Q: The target is an HPF/RaiA family ribosome-associated protein from Burkholderiales.

Target sequence: MQVLFKPRHPQAIDLREMTERRVRFVLRRLGQTIPRAEIQMSDVNGPRGGADKRCQVALHTDGLRPVVVSSAAGDWRTALDDALARAARFLLRLRRRSTDSRRLRQRPIQYEL

Starting antibody Fv: VH: QVQLVQSGAEVKKPGSSVKVSCKASGGTFSRHPLSWVRQAPGQGLEWMGWIFSYYRDTNYAQKFQGRVIITADESSNTAYMELNSLKSEDTAVYYCAKAGSRYSSGSSNSNSQAFDIWGQGTMVTVSS VL: DIVLTQTPLSLPVSLGDQASISCRSSQSLLYSDGETYFHWYLQKPGQSPKLLIYKASNRASGVPDRFSGSGSGTDFTLKISRVEAEDLGVYFCSQLGKDMRYTFGAGTKLELK

A: The structures and effects discussed here are computed predictions, plausible but unconfirmed by measurement.

Q: Numbering each chain sequentially, what happens with VH Y54V, VL S32H and VL Y37N together?

A: Predicted binding is essentially unchanged. The swaps shrink tyrosines in CDR-H2 and CDR-L1 and enlarge a CDR-L1 serine, but neither design has a reliable placement on the target, so contacts explain nothing. The starting design remains the parent, the best so far and the base for further swaps.

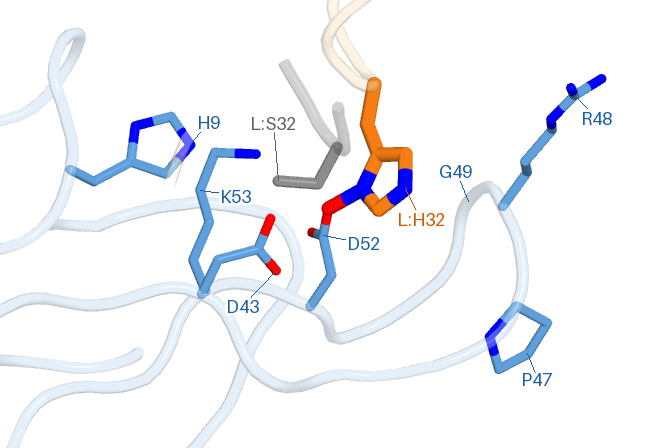
VL S32H is shown with the old side chain gray, the new one orange, and target residues, including H9, D43 and K53, blue. The close-ups each come from a single predicted structure, whose polar contacts are dashed; the text follows the consensus of the predictions, so the two can differ.

Q: What about VH W50L, VH T58D and VL M100Y?

A: This variant is expected to be a weaker binder. CDR-H2 loses a large ring and gains an acid, while CDR-L3 gains a ring. The binding geometry is still uncertain, and no single swap can be blamed. All are dropped.

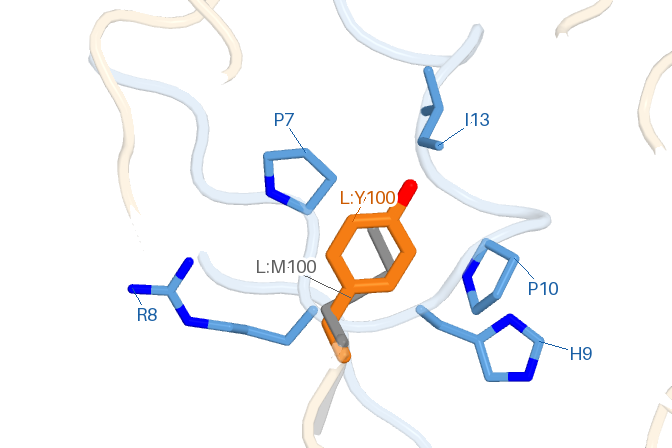
VL M100Y is shown with target P7, R8, H9, P10 and I13.

Q: What does VH Y55D do alone?

A: It is predicted to strengthen binding. The Fv now takes a defined position, with the new CDR-H2 aspartate forming a salt bridge to R16 on a target helix. Its negative charge plausibly anchors the loop against that positive side chain. This design becomes the parent.

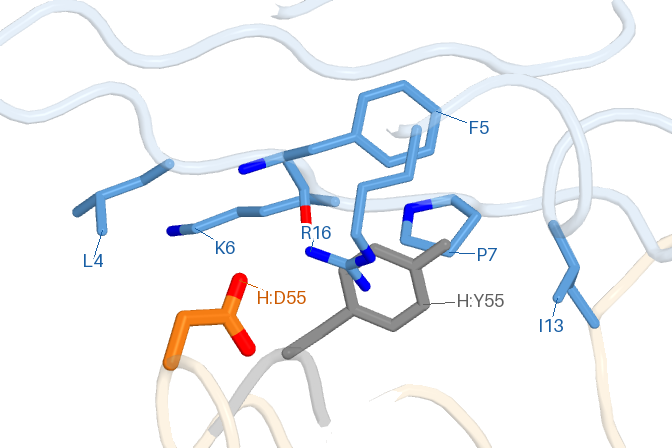
VH Y55D appears with target F5, K6, P7, I13 and R16.

Q: And if VH D55Y restores the tyrosine, alongside VL L96V?

A: The modelled interface is about as good as the parent's. The salt bridge goes, but in a shifted pose the tyrosine rests against target F5, P7 and R16 and hydrogen-bonds to the backbone of target I13. In CDR-L3, valine only grazes target P10, where leucine packs in the parent. VH Q113 picks up that proline, and VL Y37 leaves target Q11. The new contacts may offset the losses, so an acid at VH 55 is not the only workable arrangement. The parent stays.

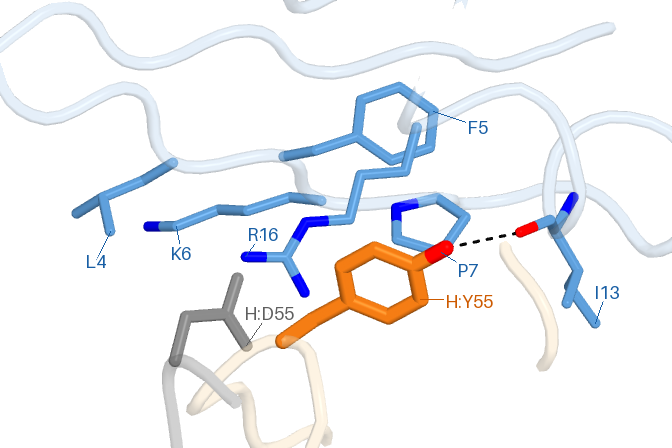
VH D55Y is drawn with target F5, P7, I13 and R16.

Q: How does VL L96Y fare?

A: The modelled interface deteriorates sharply. The parent's leucine sits against target P10, whereas with tyrosine the Fv has no dependable placement. The rigid, bulky ring probably does not fit this spot, and leucine is kept.

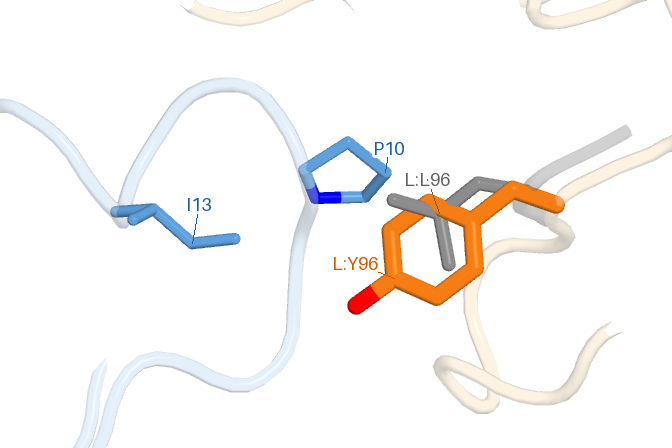
VL L96Y is shown with target P10 and I13.

Q: What comes of pairing VL S32Y with VL K98R?

A: The pair is expected to make a stronger binder. In CDR-L1, serine's hydrogen bond to target K53 gives way to a tyrosine that lies along target D43, V44 and N45, with a backbone hydrogen bond to D43. In CDR-L3, lysine touches target H9 and forms a salt bridge with target D43, while arginine simply packs against D43.

Elsewhere, VH D57 gains a salt bridge to target K6, VH Q113 meets target P10 and VL Y31 meets target D43, though some VL contacts with target Q11 and I13 disappear. Broader coverage around target D43 may explain the gain, but the trial cannot separate the swaps. Both enter the parent.

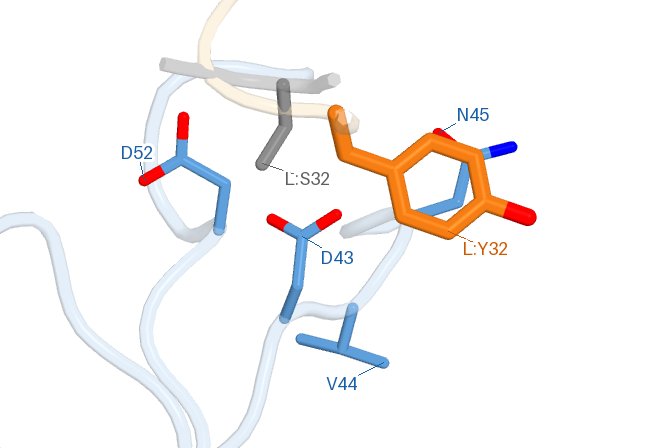
VL S32Y is shown with target D43, V44, N45 and D52, with the old binder overlaid on the new pose.

Q: What is the effect of VH Y54W?

A: Predicted binding holds level. Either ring lies against target R16, and tryptophan also reaches target E20. Gains elsewhere, including a salt bridge from VL R98 to target D43, may be cancelled by the loss of the one between VH D57 and target R8. The parent keeps tyrosine.

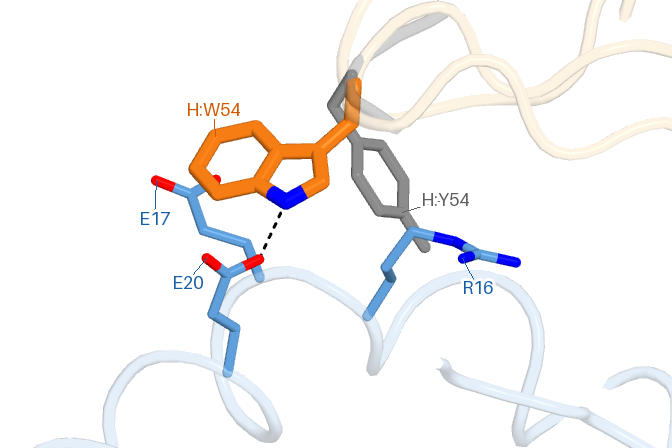
VH Y54W appears in an overlay with target R16, E17 and E20.

Q: And the same exchange in CDR-L1, VL Y37W?

A: That swap is predicted to weaken binding. Tyrosine packs against target P10 and hydrogen-bonds to target Q11; tryptophan touches both but loses the bond. The hydroxyl may matter, or the larger ring may disturb its neighbours: despite some new contacts, the VH D57 salt bridge to target K6 goes, as does VL Y31's contact with target D43. The swap is discarded.

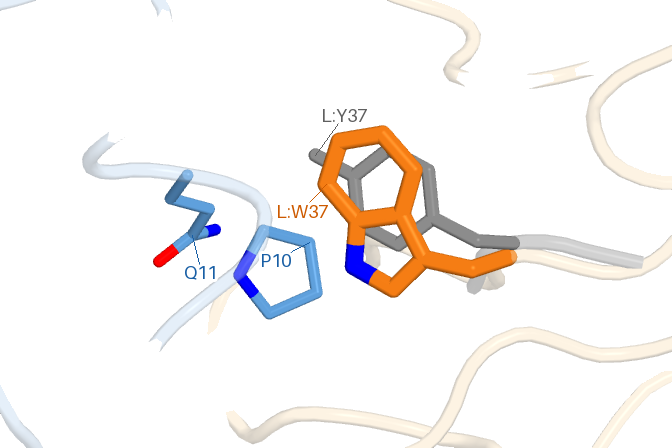
VL Y37W appears in an overlay with target P10 and Q11.

Q: What happens with VH Y54V plus VL Y32N?

A: There is little change in expected binding. Valine gives up the contact with target R16 and finds no lasting replacement. Asparagine leaves target D43 to N45 and hydrogen-bonds to target H9 and D52, while VH D55 gains a bond to the backbone of target F5. These polar contacts may compensate, which suggests neither tyrosine is indispensable. The parent is unchanged.

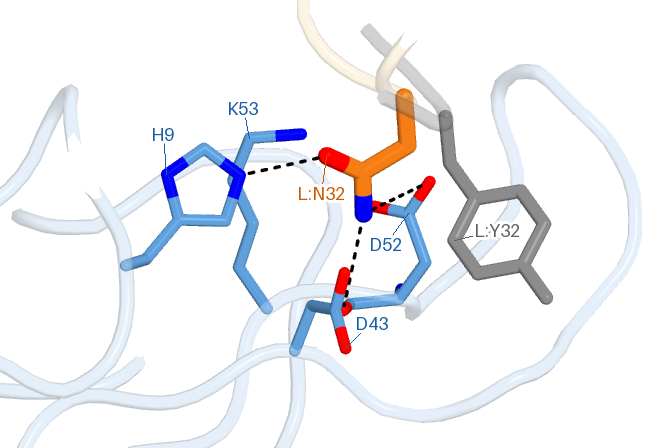
An overlay shows VL Y32N with target H9, D43, D52 and K53.

Q: How about VH N111L with VL Y32S?

A: The modelled interface deteriorates. In CDR-H3, asparagine's contact with target Q11 becomes a leucine contact with target D14, an unpromising match of hydrocarbon and charge. Serine returns to target K53 and abandons the D43 to N45 stretch, and VL D33 moves its hydrogen bond from target H9 to Q11. Either swap could be responsible, and neither is kept.

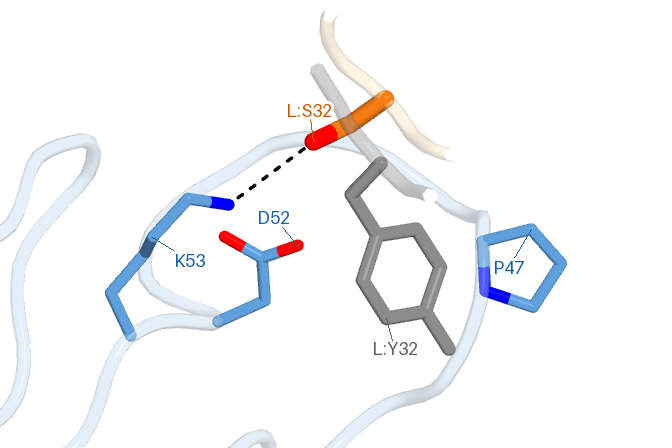
An overlay shows VL Y32S with target P47, D52 and K53.

Q: What do VH Y54M, VL Y32A and VL M100K do together?

A: They are predicted to weaken binding greatly, and the Fv can no longer be placed with confidence. In the parent, VH Y54 covers target R16, VL Y32 covers target D43 to N45, and VL M100 lies along target R8, H9 and P10. A lysine near that arginine could be repelled, but both rings vanish too, so the cause is unresolved. The parent stands.

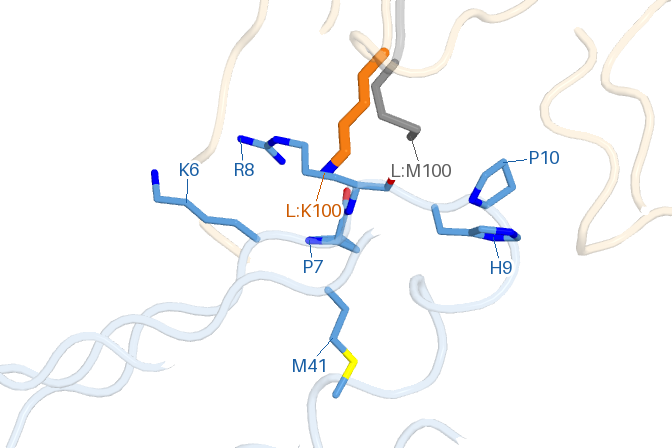
VL M100K is overlaid on the earlier pose, with target residues including R8, H9 and P10.

Q: What about VH R31D, in CDR-H1?

A: This design is expected to be a much stronger binder. Arginine only brushes target I13 and D14, whereas aspartate packs against target R16 and forms a salt bridge with it. Nearby, VH P33 gains contact with target I13. The swap acts alone here, and giving target R16 a well-placed acidic partner is the likely benefit. It joins the parent.

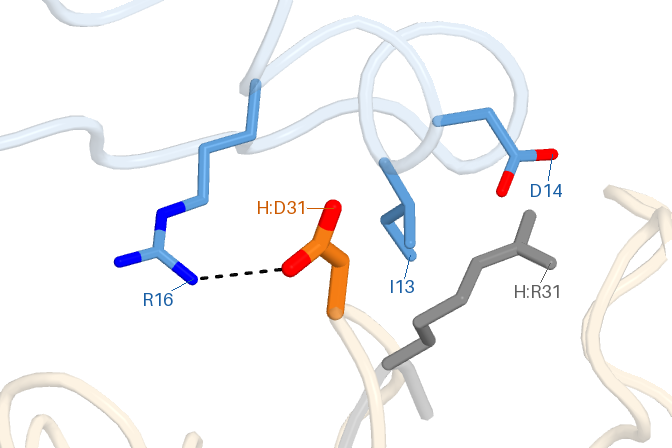
VH R31D is shown with target I13, D14 and R16.

Q: How does VH Q113G with VL Y32S compare?

A: A far weaker binder is expected. Glycine removes the CDR-H3 side chain that rests on target P10 and I13, and may loosen the loop. Serine trades the contacts with target D43 to N45 for a hydrogen bond to target D52. The pose moves, and VH H32 and F52 also lose target I13. Uncovering that hydrophobic residue may be costly, even though VL M100 now reaches it, but neither swap is isolated. Both are dropped.

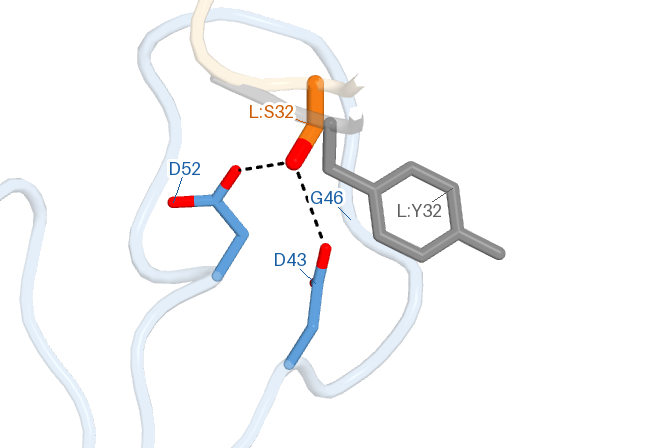
VL Y32S appears in an overlay with target D43, G46 and D52.

Q: What follows from VH D31R, VH D55E and VL L96M?

A: The modelled interface improves, and this becomes the parent. Restoring VH R31 replaces a salt bridge with a like charge near target R16. However, in a shifted pose, VH E55 takes over that bridge. Where the parent's aspartate only skims target F5 and K6, the longer glutamate packs along target L4, F5 and K6 and hydrogen-bonds to the F5 backbone.

Methionine at VL 96 contacts target I13 instead of P10, as VH H32 and P33 release I13. VH Y54 and D57 gain packing against target L4 and K6, respectively. Closer engagement of this strand plausibly outweighs the repulsion, though no one swap can take the credit.

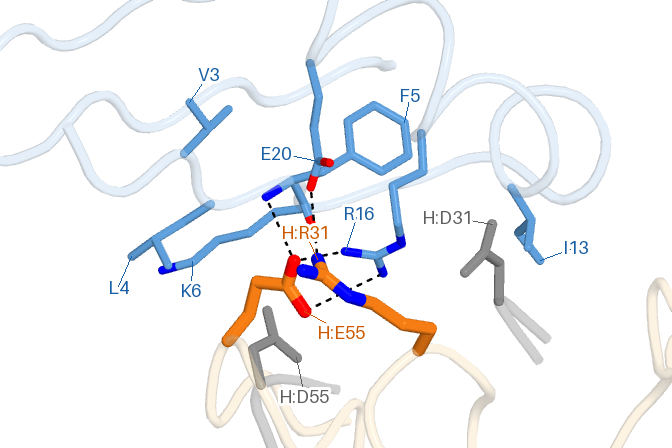
VH D55E and VH D31R are shown with target residues including L4, F5, K6 and R16.

Q: Which design is best overall?

A: That last one, which is predicted to bind far more strongly than the start. It carries VH Y55E and VL S32Y, L96M and K98R.

Its sequence is: VH: QVQLVQSGAEVKKPGSSVKVSCKASGGTFSRHPLSWVRQAPGQGLEWMGWIFSYERDTNYAQKFQGRVIITADESSNTAYMELNSLKSEDTAVYYCAKAGSRYSSGSSNSNSQAFDIWGQGTMVTVSS VL: DIVLTQTPLSLPVSLGDQASISCRSSQSLLYYDGETYFHWYLQKPGQSPKLLIYKASNRASGVPDRFSGSGSGTDFTLKISRVEAEDLGVYFCSQMGRDMRYTFGAGTKLELK

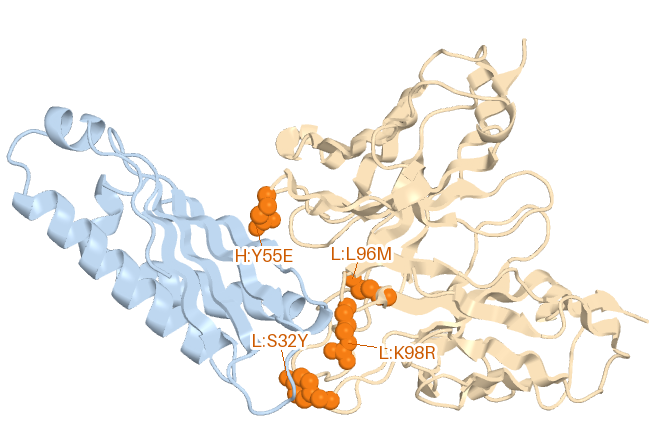
The whole final complex shows the target in pale blue, the binder in pale orange, and side chains that differ from the start as orange spheres.

Q: What does this target want from a binder?

A: The predictions favor an acid within reach of target R16. Single swaps support this at both VH 55 and VH 31, although VH D31 combined with E55 is untested. In the best design, VH E55 fills that role while lying along the target strand, and VH D57 pairs with target R8.

They also favor aromatic or flexible, uncharged side chains over target P7, P10 and I13, supplied by VH F52 and Q113 and VL Y31, Y37, M96 and M100. Polar residues border this patch, with VH N111 bonding to the backbone of target P10 and VL D33 to target Q11. Tyrosine suits VL 32, where it ends up against target K53, and asparagine appears tolerable.

The predictions argue against tyrosine at VL 96 and tryptophan at VL 37. With less certainty, because these swaps come in combinations, they also disfavor lysine at VL 100, glycine at VH 113, leucine at VH 111, and serine or alanine at VL 32.